User: The target is a type II toxin-antitoxin system RelE/ParE family toxin from Archaea.

Target sequence: MYEIIFSRKAAKFISGLPKKYREKIKNILENLRENPYAYPYKKIKGEVNVYRIRIGRYRLLYEVDKKNGRIIVLKIDKRERVYE

Starting antibody Fv, numbered sequentially along its heavy (H:) and light (L:) chains: VH: EVQLQESGPSLVKPSQTLSLTCSVTGDSITSKYWSWIRKFPGNKLEYMGYIDKSGGTYYHPSLKSRISITRDTSKNQYYLQLNSVTTEDTATYYCARQSLDYWGQGTSVTVSS VL: DIVLTQSPATLSVTPGDSVSLSCRASQSVRLKLHWYQQKSHESPRLLIKYASTRASGIPSRFSGSGSGTDFTLSINSVETEDFGMYFCQQSKSDTETFGGGTKLEIK

Folding the sequences together gives this model.
């Protein structure tokens, strides 16, 4: 089971979301801990092990660190690109 | 509680092979990646390589021709072999768990005539 | 190799001072930058993982910031047990590298 690591930007963005979306993101992240590939993801061009998924109106950018057993939540964005 | 302990000779002659053992307790060596790191005089740290969950290895390119990392899963141990050592291989050698969250105590190795 | 450059090489401070240590990477490591403390005759101790996440048991006076190429370790109100060497380390590449270290010493 993977450990979830948040960037400061991602943590701040999540804390400002409506309760309904915060709970939805929490559930998605718990499922990602068991299977980082559980959701329809897109790979980020030019990056290895960096993926993007849609959560309603939001996009979540995360990195899978298989060696260390970590999922790093890099960014969450509504209308802006979530690329590095 | 995860514990790692290095063992091996403290003195090795030039051109010989340095052989070190890391003994692991509190975790299985098949469940994680396991690394070797060394610290030279003057506080310079060098990541040497790792052995993964299935026994595959990665080596630092500068060491690739003379390094070998192996394991014995029945003893819960993994090993470092460094061939053709010179005085420049004098260092403290550490074993560490995958995310470098647990380290051994370190073993000092001097390469000298 | 991804080169990590730490500055300053030495910080001389009095207990109670607050300090910042710098680590710069030669190319982006995103968030895969970690901080270690090593005291005399001890093994390195993980302080901060992934730029800003404190490792288990690390006091809140230690904090990390940055992403990409520029990273900072901050120590608020240095305590006597904090003196020693501090290293940054990147894990973006399998060829992992360490910075040259910053020595934190009593003034």

Reply: All structures and binding outcomes here are computed predictions, not measurements.

User: Does the H:Y33E variant still hold onto the target as well as before?

Reply: No, it is predicted to hold on far less well. H:Tyr33 in CDR-H1 rests against target Lys67. Glutamate might seem a natural partner for lysine, but the variant cannot be placed reliably on the target, so contacts cannot explain the loss.

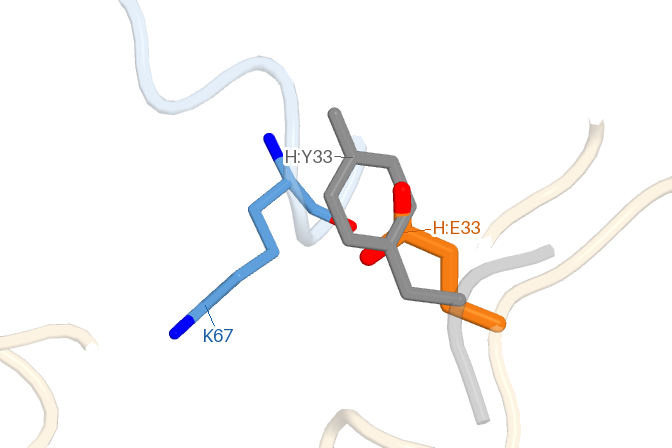
H:Y33E beside target Lys67, with the old side chain gray, the new one orange and target residues blue. The close-ups each come from a single predicted structure, whose polar contacts are dashed; the text goes by what most predictions agree on, which may be fewer bonds.

User: Any binding benefit from L:S52G?

Reply: No predicted benefit, and no harm. L:Ser52 in CDR-L2 touches target Arg8. Glycine gives up that contact, and the L:Gly64 backbone loses its hydrogen bond to Arg8, apparently at little cost.

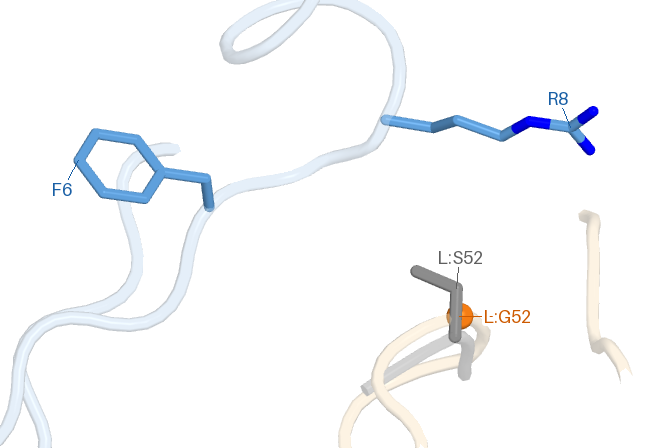
L:S52G near target Phe6 and Arg8.

User: Will the target be bound less tightly after H:Y33G?

Reply: No, about equally tightly in the prediction. Glycine has no lasting contact with the target, suggesting that the ring against target Lys67 is dispensable.

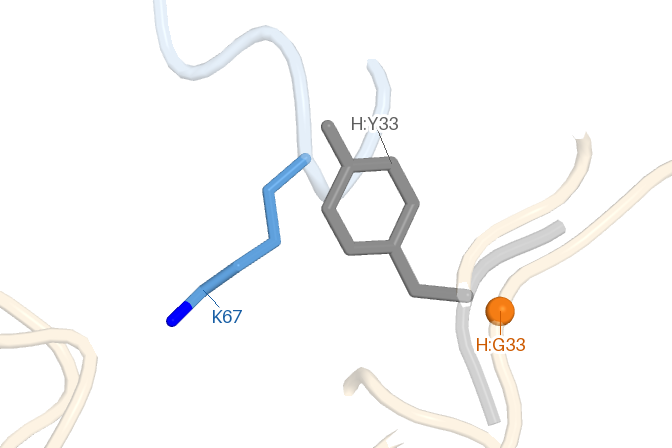
H:Y33G near target Lys67.

User: How does L:K49N compare with the parent sequence in affinity?

Reply: Its predicted affinity matches closely. Framework residue L:Lys49 forms a salt bridge with target Glu3 but lies near the positive target Arg70. Asparagine only grazes Arg70, so losing an attraction and a repulsion may balance out.

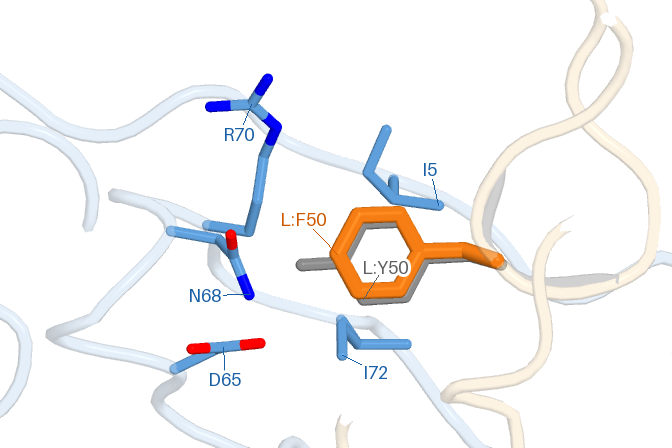
L:K49N near target Glu3, Ile5 and Arg70.

User: Does the L:Y50F variant keep its hold on the target?

Reply: No, its modelled hold is far weaker. L:Tyr50 in CDR-L2 lies against target Ile5, Arg70 and Ile72 and hydrogen-bonds to Asp65. Phenylalanine yields no dependable binding arrangement. Perhaps a bulky ring suits this spot only when a hydroxyl anchors it.

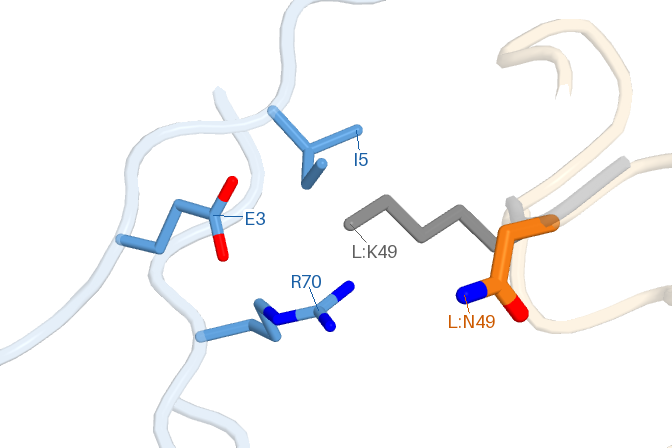
L:Y50F near target Ile5, Asp65, Arg70 and Ile72.

User: Does H:Y33W bring any binding benefit?

Reply: Neither benefit nor harm is predicted. Tryptophan rests on target Lys67 as tyrosine does. The backbones of L:Ser91 and L:Ser93 gain hydrogen bonds to Lys67, while L:Lys32 loses contact with target Ile72.

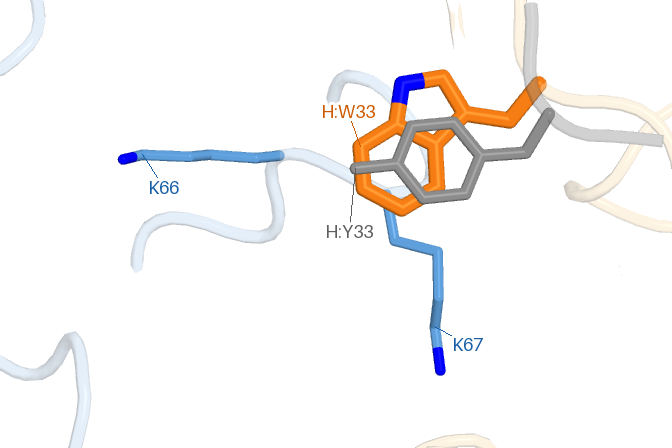
H:Y33W near target Lys66 and Lys67.

User: Will binding be less tight after L:S52Q?

Reply: No, it is predicted to be tighter. Glutamine keeps serine's contact with target Arg8 and adds hydrogen bonding, both through its own backbone and to the backbone of Arg8. The longer polar side chain probably reaches this loop better. This variant becomes the parent sequence.

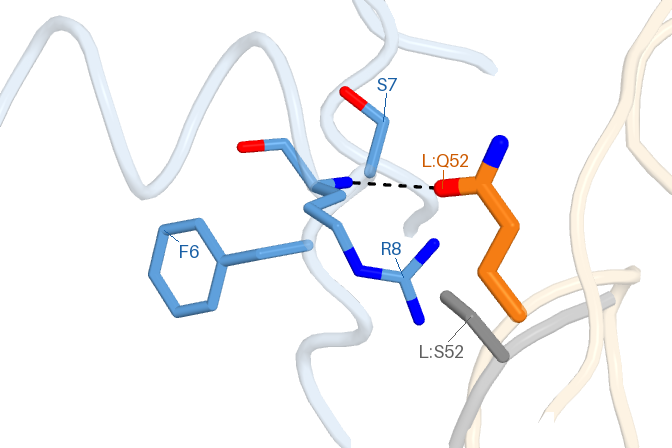
L:S52Q near target Phe6, Ser7 and Arg8.

User: How does the affinity of H:Q98H compare with that of the parent sequence?

Reply: It is computed to be much the same. H:Gln98 in CDR-H3 touches target Lys67 and Asn68 and hydrogen-bonds to the Asn68 backbone. Histidine also touches Lys67 and bonds to Asn68, plausibly an even trade. Meanwhile, L:Asp94 replaces L:Glu96 as the salt-bridge partner of Lys67, and L:Lys32 leaves target Ile72.

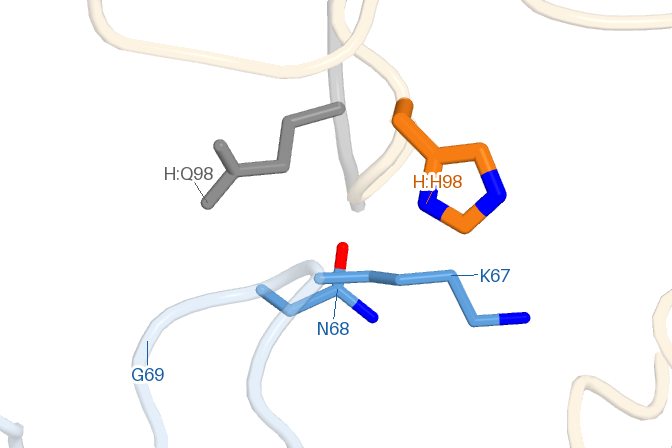
H:Q98H near target Lys67, Asn68 and Gly69.

User: Does the L:Q52N variant hold on as well as before?

Reply: No, it is expected to hold on far less well. Asparagine only brushes target Phe6, Ser7 and Arg8, losing glutamine's hydrogen bonds, and H:Gln98 loses its bond to the target Asn68 backbone. The amide is the same but the side chain is a carbon shorter, which suggests that reach matters.

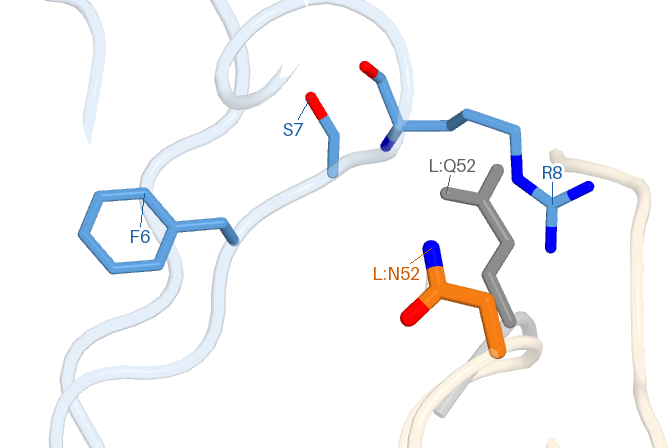
L:Q52N near target Phe6, Ser7 and Arg8.

User: Any gain in binding from L:S91H?

Reply: No gain or loss is predicted. L:Ser91 in CDR-L3 scarcely reaches target Asn68, whereas histidine hydrogen-bonds to it. That bond may only repay the cost of displacing water.

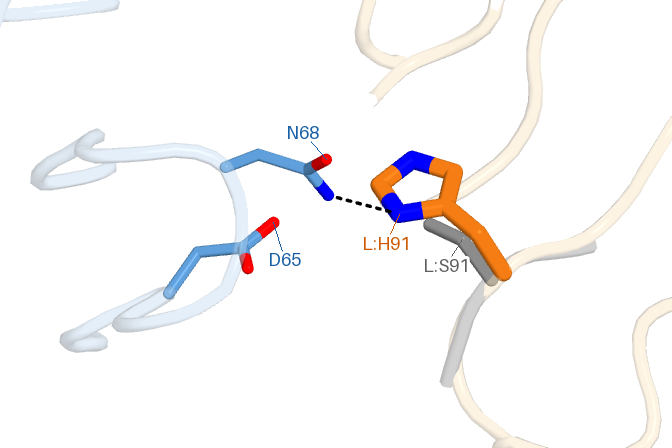
L:S91H near target Asp65 and Asn68.

User: Will the target be held less tightly after L:Y50V?

Reply: No, more tightly, according to the prediction. Valine keeps tyrosine's contacts with target Ile5, Arg70 and Ile72 without the bond to Asp65, so losing that bond cannot alone explain the phenylalanine result. A compact, branched side chain may fit this largely nonpolar patch better than a ring.

Nearby, L:Lys49 settles against target Ile5 and away from Arg70, and L:Leu31 leaves target Ile72. L:Gln52 picks up target Ser7, though its own backbone stops bonding to Arg8. The change joins L:S52Q in the parent sequence.

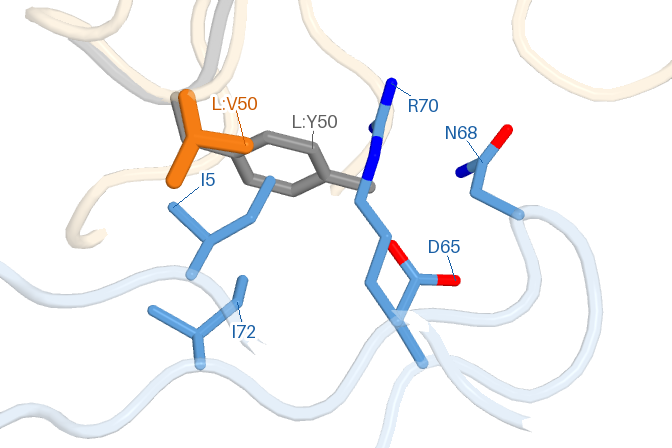
L:Y50V near target Ile5, Asp65, Arg70 and Ile72.

User: Where does L:K32I stand against the parent sequence in affinity?

Reply: Its predicted affinity falls short. L:Lys32 in CDR-L1 forms salt bridges with target Glu63 and Asp65. Isoleucine still touches target Glu63 and Ile72 but cannot pair with the acids, which likely explains the loss. Added contact between L:Arg30 and target Glu47 does not make up for it.

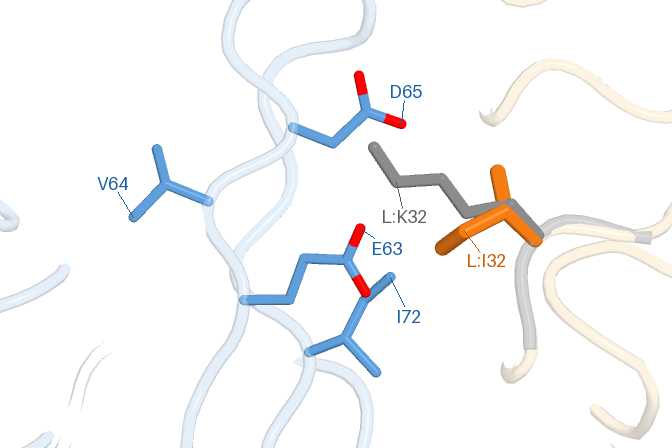
L:K32I near target Glu63, Asp65 and Ile72.

User: Does the H:S99P variant still grip the target as well?

Reply: Yes, and the modelled grip is even better. H:Ser99 in CDR-H3 touches target Asn68, while proline also reaches target Arg70 and may stiffen the loop. L:Asp94 gains a salt bridge with target Lys67, although H:Gln98 releases Asn68 and L:Gln52 leaves target Ser7. This change is carried into the parent sequence.

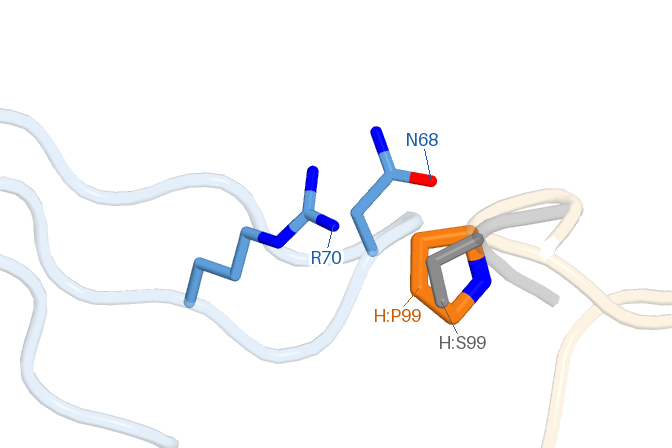
H:S99P near target Asn68 and Arg70.

User: Is there a binding benefit from L:K49P?

Reply: None is predicted, nor any harm. Proline gives up lysine's salt bridge with target Glu3 and its contact with Ile5, and only skims target Arg70. As with asparagine, the position seems to contribute little overall.

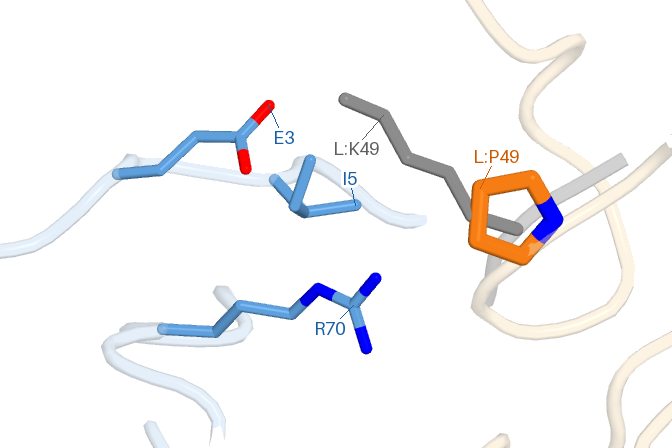
L:K49P near target Glu3, Ile5 and Arg70.

User: Will H:Y50F loosen binding?

Reply: No, binding is expected to stay about as tight. Either ring at this CDR-H2 position leans on target Lys67, so the hydroxyl appears unnecessary.

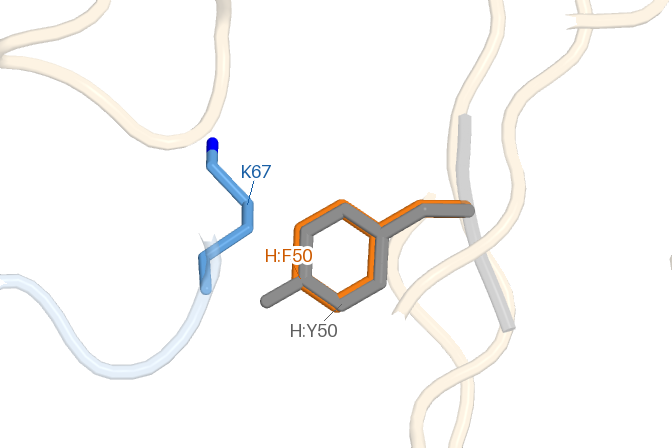
H:Y50F near target Lys67.

User: Which design is best overall, and what does this target want from a binder?

Reply: The best is L:S52Q + L:Y50V + H:S99P, predicted to bind far better than the start, with a confidently modelled interface.

Its sequence: VH: EVQLQESGPSLVKPSQTLSLTCSVTGDSITSKYWSWIRKFPGNKLEYMGYIDKSGGTYYHPSLKSRISITRDTSKNQYYLQLNSVTTEDTATYYCARQPLDYWGQGTSVTVSS VL: DIVLTQSPATLSVTPGDSVSLSCRASQSVRLKLHWYQQKSHESPRLLIKVAQTRASGIPSRFSGSGSGTDFTLSINSVETEDFGMYFCQQSKSDTETFGGGTKLEIK

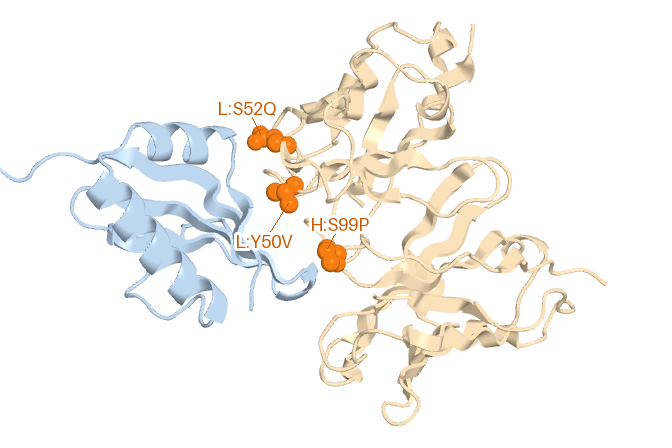
The final complex, with the target pale blue, the binder pale orange and the changed side chains as orange spheres.

The predictions favor compact, nonpolar L:Val50 against target Ile5, Arg70 and Ile72, long, polar L:Gln52 reaching the target Arg8 backbone, and H:Pro99 against target Asn68 and Arg70. They also favor a positive charge at L:Lys32, facing target Glu63 and Asp65. Other salt bridges, not tested directly, link L:Arg30 to target Glu47 and Glu63, and L:Asp94 and L:Glu96 to target Lys67.

H:Tyr50, H:Gln98, L:Lys49 and L:Ser91 tolerate the replacements tried, and H:Tyr33 accepts glycine or tryptophan. The predictions argue against glutamate at H:33, phenylalanine at L:50, the shorter asparagine at L:52 and uncharged isoleucine at L:32.